Client: The target is the ribonuclease P protein component from Bdellovibrionales.

Target sequence: MESNAPFVLKRNSEFLELKKQGRRFWPTSWLLLNYRHRPEGSIRFGVTASRKVGSAVVRNKLKRWCREFFRDFAKSDRGYGVEINVIFKPIDRGFYKGLSHDEFLKALNRGIETLRKPVSPGRADPARDVSHAPDNSSGR

Starting minibinder sequence: NEEEEEEFIEELLGGNPNSPLAKLERMVIKAYRELDRAIAKYGADSKEARRVFLKYYPKMPEDNAESFKDHYLDKLQ

Backbone model:
Amino acid sequence: MESNAPFVLKRNSEFLELKKQGRRFWPTSWLLLNYRHRPEGSIRFGVTASRKVGSAVVRNKLKRWCREFFRDFAKSDRGYGVEINVIFKPIDRGFYKGLSHDEFLKALNRGIETLRKPVSPGRADPARDVSHAPDNSSGR
Amino acid sequence: NEEEEEEFIEELLGGNPNSPLAKLERMVIKAYRELDRAIAKYGADSKEARRVFLKYYPKMPEDNAESFKDHYLDKLQ
Repeated sequence: MESNAPFVLKRNSEFLELKKQGRRFWPTSWLLLNYRHRPEGSIRFGVTASRKVGSAVVRNKLKRWCREFFRDFAKSDRGYGVEINVIFKPIDRGFYKGLSHDEFLKALNRGIETLRKPVSPGRADPARDVSHAPDNSSGR
Repeated sequence: NEEEEEEFIEELLGGNPNSPLAKLERMVIKAYRELDRAIAKYGADSKEARRVFLKYYPKMPEDNAESFKDHYLDKLQ
């Protein structure tokens, strides 16, 4: 439990190495994940939220939400290893102030599920799902 | 706005706005923006939203494609 607690990235060199060595993708239009898997296990995470993202109160809220998320994630999958920078894209002055915890969790959960799941041992395949994507008359 | 978005991408990627990676990030952001606009205007189950989805989905790397698909499917619920 406590021995698997997430480590918070602090040093600029750690962020630069992750930027150089890691992969990037967008779970949604305002959230970017820069990550690499850690074969030795454990969670290491950082948060990038510039002053353009919001006030110190807003930025600290986002950082707190990330800490809580990764603490819970580390408990749910003790062997999983990832180093990840959670990057909030500036939008407008009120966007993150108005962002609900549920909207945040939905985006971050989607991102983490994408990077931790093996694709298709008999499950949703992007090509197969596209072929079943609805037109406006039939599917949901 | 687009100017602030370009500044963000430049800062993120070290100042080369024409790199293949910068172009990819801009395309993905554009895809989400267009899809969300079509959903808001025509509904998630509209052919307009579906056309936007199919326009961008094949162009995305696997991680982005999976997330973009999940985003669209979530709106259909």

Consultant: Every structure and binding outcome here is predicted, not measured.

Client: Up, down or flat: how does the binder substitution F8D affect predicted binding?

Consultant: Down. In binder helix 1, F8 rests against the target's W26, I87, K89 and P90. Aspartate only grazes target N12, and the binder shifts, losing contacts made by its E5, E7 and L12. A small charged group probably cannot replace a ring on this largely nonpolar patch. The starting design remains the template, the best design so far.

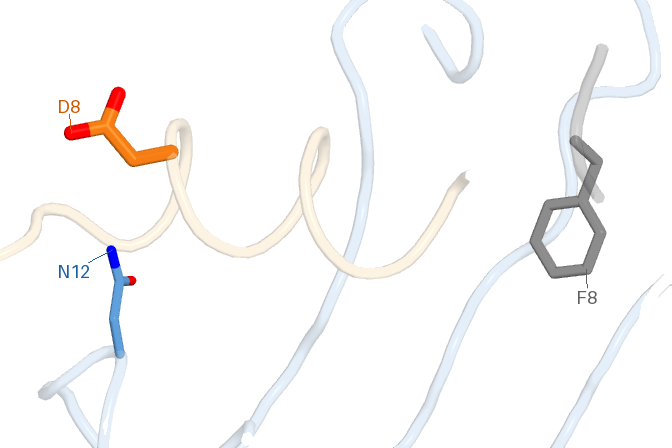
F8D near target N12, with the old side chain in gray, the new one in orange and target residues in blue. Only one of the repeated predictions is pictured each time, with dashes for its possible hydrogen bonds; the text counts only contacts that most of the models share.

Client: Is I29L bad news for binding?

Consultant: No, it is predicted to be very good news. In binder helix 2, leucine keeps isoleucine's contacts with target W26 and K89 and adds S29. The pose adjusts, and binder E62 gains a hydrogen bond to the backbone of target S120. Leucine branches farther from the backbone, which may fit these loops better. This variant becomes the template.

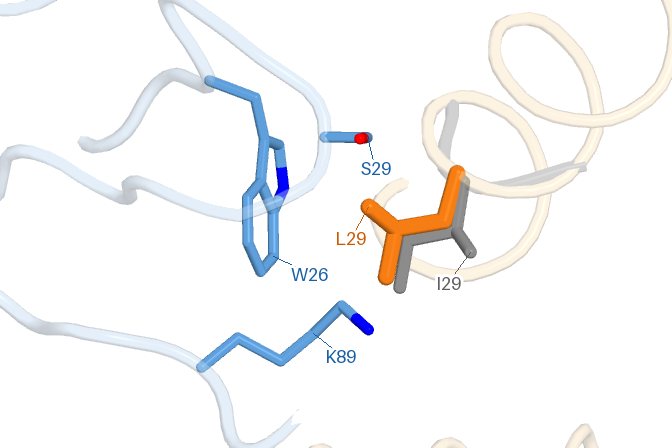
I29L with target W26, S29 and K89.

Client: What is the net effect of L29A?

Consultant: A large predicted loss. Binder L29 spans target W26, S29 and K89, whereas the alanine variant cannot be placed reliably, so its contacts are unknown. A methyl group is presumably too short to fill that space. L29 stays.

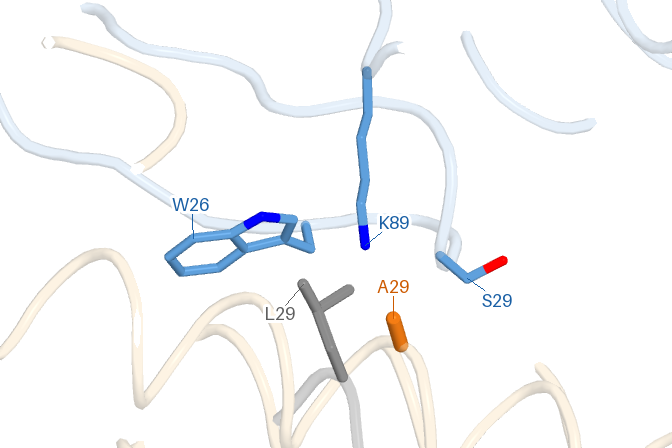
L29A with target W26, S29 and K89.

Client: Does Y32F+N64E send predicted binding up, down or nowhere?

Consultant: Far down. Phenylalanine still lies against target T28 and S29, but lacks the hydroxyl that bonds binder Y32 to the target backbone at W26 and P27. In helix 4, glutamate keeps binder N64's contact with target F25 but loses its hydrogen bond to the W26 backbone. The pose also moves. Those bonds probably matter, though neither substitution can be blamed alone. The template is unchanged.

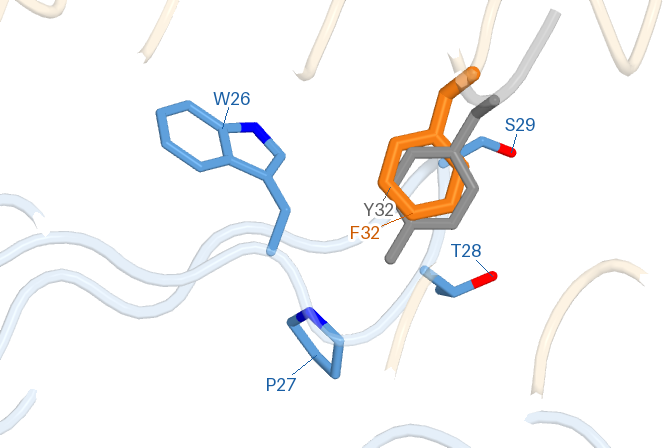
Y32F with target W26, P27, T28 and S29.

Client: Would L21E+K69R be bad news?

Consultant: No, good news for predicted binding. In helix 2, binder L21 touches target V130, while the new glutamate only brushes R24. Binder position 69 has no stable contact as lysine or arginine, and binder D70 loses a backbone hydrogen bond to target R110. These contacts do not explain the gain, though attraction to R24 may contribute. Both substitutions enter the template.

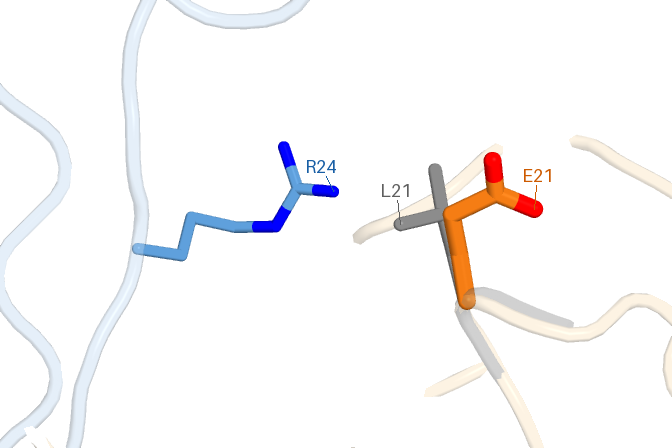
L21E beside target R24.

Client: What is the net result of giving that template D63E?

Consultant: Essentially no predicted change. Either acid at this helix 4 position forms a salt bridge with target R23 and leans on F25. The longer glutamate also reaches target T114 and hydrogen-bonds to Y35, without evident benefit. The template keeps D63.

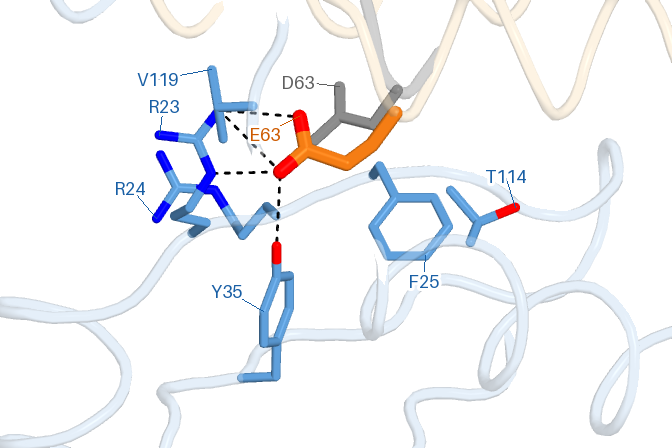
D63E with target R23, F25, Y35 and T114.

Client: Up, down or flat for D70S?

Consultant: Flat, by prediction. In helix 4, binder D70 hardly reaches target R110, while serine sits against it. Binder D63 and S67 gain hydrogen bonds to target Y35 and T114, but binder D74 loses its salt bridge to target K106. These changes may offset each other, and D70 stays.

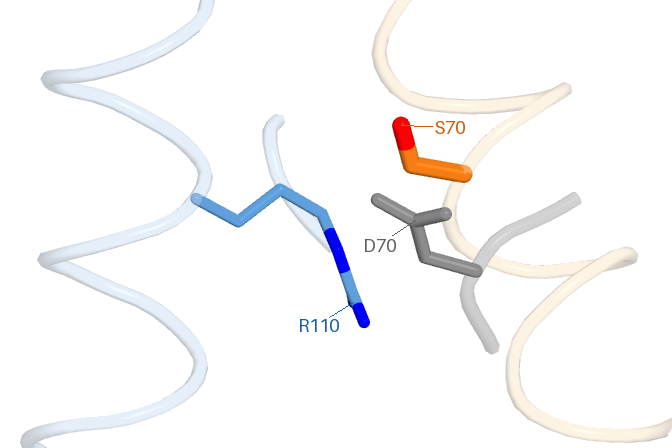
D70S beside target R110.

Client: Is E25P bad news for binding?

Consultant: Yes, very bad news in the prediction. Binder E25 makes a salt bridge with target R24 and a hydrogen bond to W26. Proline makes neither and only skims W26. The binder shifts, and its Y32 loses the bond to that tryptophan's backbone. Lacking a backbone NH, proline may also distort helix 2. The template keeps E25.

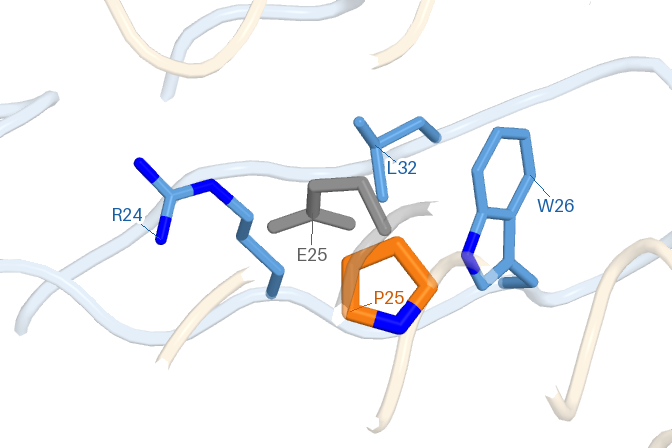
E25P with target R24, W26 and L32.

Client: What is the net effect of F8L+L13E?

Consultant: A large loss in predicted binding. Binder position 8 leaves the target patch around W26 and I87 for N12 and L16. Binder position 13, previously just grazing target K19 and R24, now meets P90 and makes a backbone hydrogen bond to K89. Helix 1 relocates, losing the salt bridges of its E5 and E7. Removing the ring is a plausible cause, given F8D, but L13E may contribute. Neither is kept.

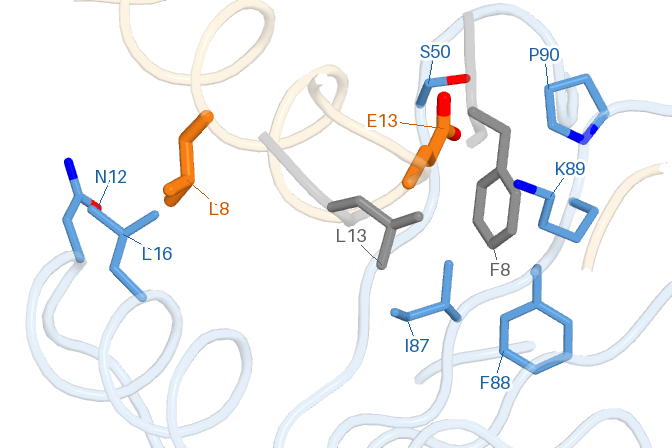
F8L+L13E with target N12, L16, K89 and P90.

Client: Up, down or flat with D63E+S67A?

Consultant: Predicted flat. Binder E63 again retains target R23 and F25 while adding Y35 and T114. Nearby in helix 4, alanine touches target P27 as serine does, suggesting the hydroxyl is dispensable. A shift brings binder R69 close to target K117, and their like charges might cancel some benefit. The template stands.

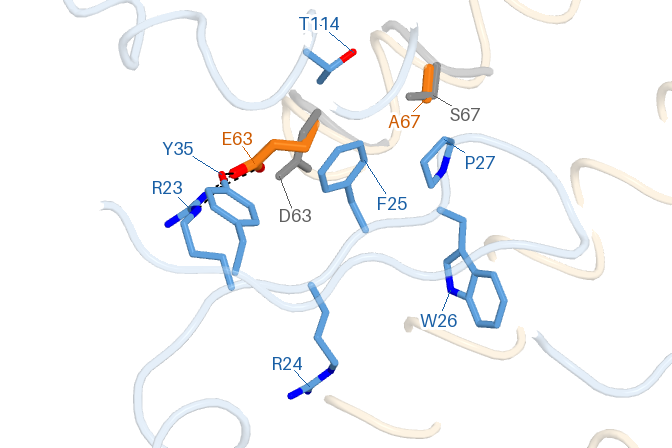
D63E+S67A with target R23, F25, P27, Y35 and T114.

Client: Does E25L+E62K spell bad news?

Consultant: Yes, predicted binding weakens. Leucine lies against target W26 and makes a backbone hydrogen bond with it, but cannot replace the salt bridge to R24. Lysine trades binder E62's hydrogen bond to target S120 for contact with V119. In the shifted pose, binder E21 pairs with target R24, while binder E7 parts from target K52. Either substitution could be responsible, and both are dropped.

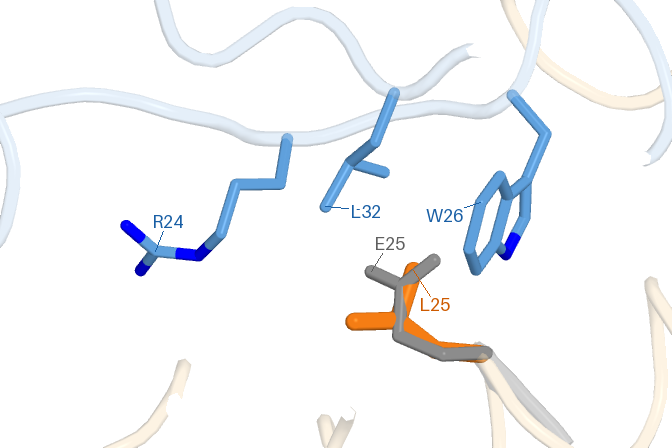
E25L with target R24, W26 and L32.

Client: On balance, what does E5R do?

Consultant: It causes a large predicted loss. In helix 1, binder E5 forms a salt bridge with target K89, whereas arginine finds no lasting partner. The binder moves, its F8 leaving target W26 and I87 and its E7 leaving K52. Replacing attraction to K89 with repulsion probably dislodges the helix. E5 stays.

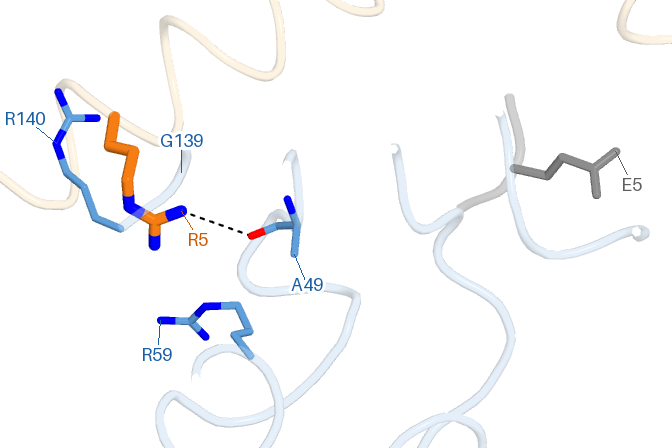
E5R with target A49, R59, G139 and R140.

Client: Is predicted binding up, down or flat with L12W?

Consultant: Sharply down. In helix 1, binder L12 touches target L32 and makes a backbone hydrogen bond to K19. Tryptophan keeps both and adds packing against target K19, N34 and I87, so the contacts do not explain the loss. The bulky ring may simply be hard to accommodate. The template keeps L12.

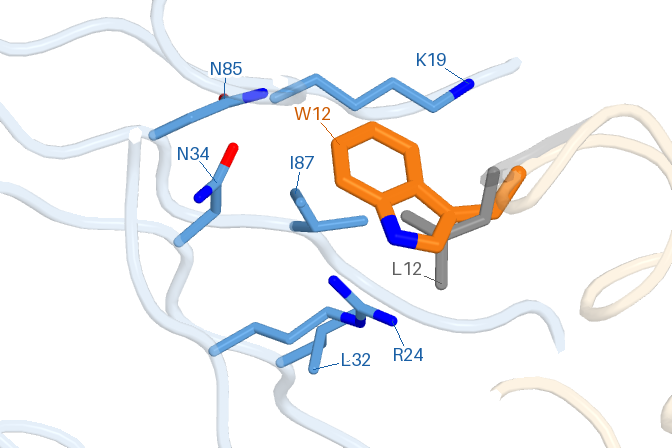
L12W with target K19, L32, N34 and I87.

Client: Is D74L bad news for the binder?

Consultant: No, neither good nor bad for predicted binding. In helix 4, binder D74 forms salt bridges with target K106 and R110, while leucine merely rests on R110. Those bridges may be worth little because water competes for the charges. D74 stays.

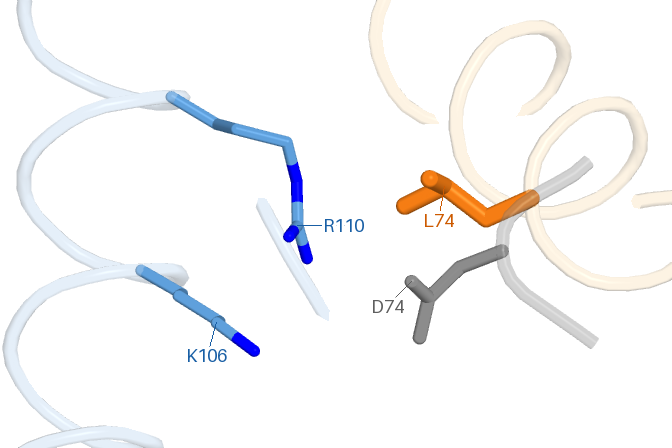
D74L with target K106 and R110.

Client: What is the net effect of E21Y?

Consultant: A predicted loss. Both side chains only brush target R24, but with tyrosine the pose changes and binder E66 loses its packing against target K117. The local contacts explain little. A loose attraction between glutamate and R24 would fit both this result and L21E+K69R. The template keeps E21.

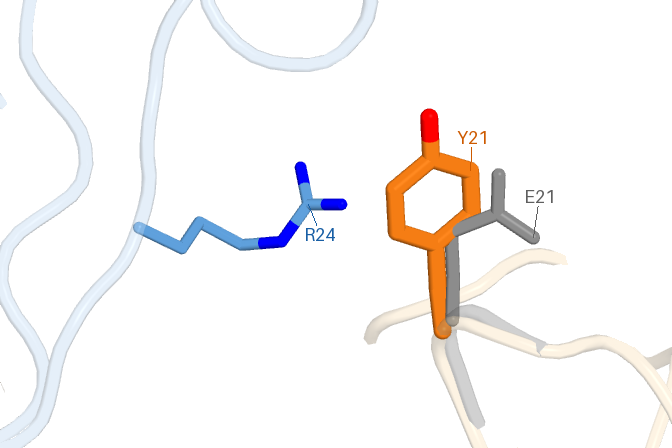
E21Y beside target R24.

Client: Up, down or flat for Y57R+D63F?

Consultant: Flat in the prediction. Binder position 57, in helix 3, has no persistent contact either way. Phenylalanine gives up binder D63's salt bridge to target R23 and, in a shifted pose, lies against F25, Y35, T114 and L115. Nonpolar packing may compensate for the lost charge pair, though the two substitutions are not separated. Neither is adopted.

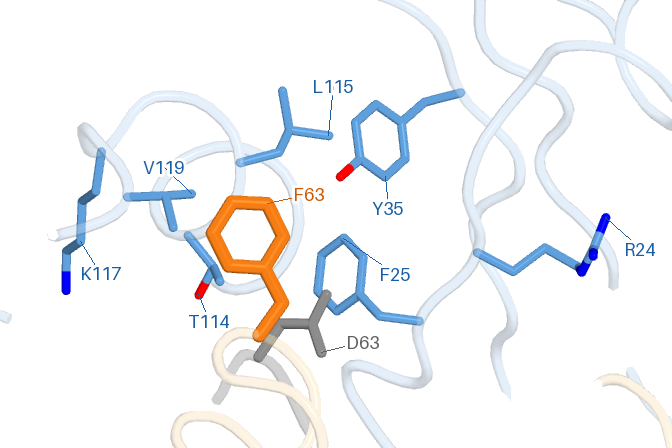
D63F with target F25, Y35, T114 and L115.

Client: Which design is best overall?

Consultant: The one carrying L21E+I29L+K69R. It is predicted to bind far better than the start, with a confidently modelled interface.

Its sequence is: NEEEEEEFIEELLGGNPNSPEAKLERMVLKAYRELDRAIAKYGADSKEARRVFLKYYPKMPEDNAESFRDHYLDKLQ

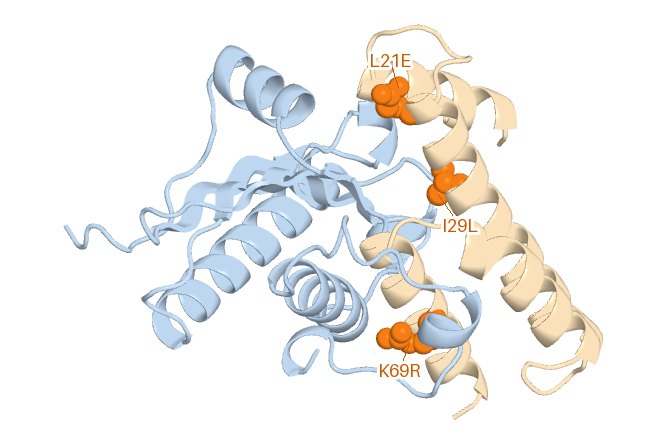
The whole final complex, with the target pale blue, the binder pale orange and the side chains from L21E+I29L+K69R as orange spheres.

Client: What does this target want from a binder?

Consultant: The predictions favor well-fitted nonpolar side chains around target W26, I87 and K89: phenylalanine at binder position 8 and leucine at 29, the clearest single improvement. Leucine also suits binder position 12, against target L32.

Around that core, they favor glutamates at binder positions 5 and 25, facing target K89 and R24, and probably at 21. They also favor keeping binder Y32 and N64, which hydrogen-bond to the target's W26 backbone, although the evidence covers only the pair. Binder positions 63, 67, 70 and 74 in helix 4 appear more tolerant.

The predictions argue against removing the binder's ring at 8, shrinking 29, reversing the charge at 5, or placing proline at 25, tryptophan at 12 or tyrosine at 21. Extra contacts alone do not reliably improve predicted binding, and matching shape and charge around target W26 appears to matter more.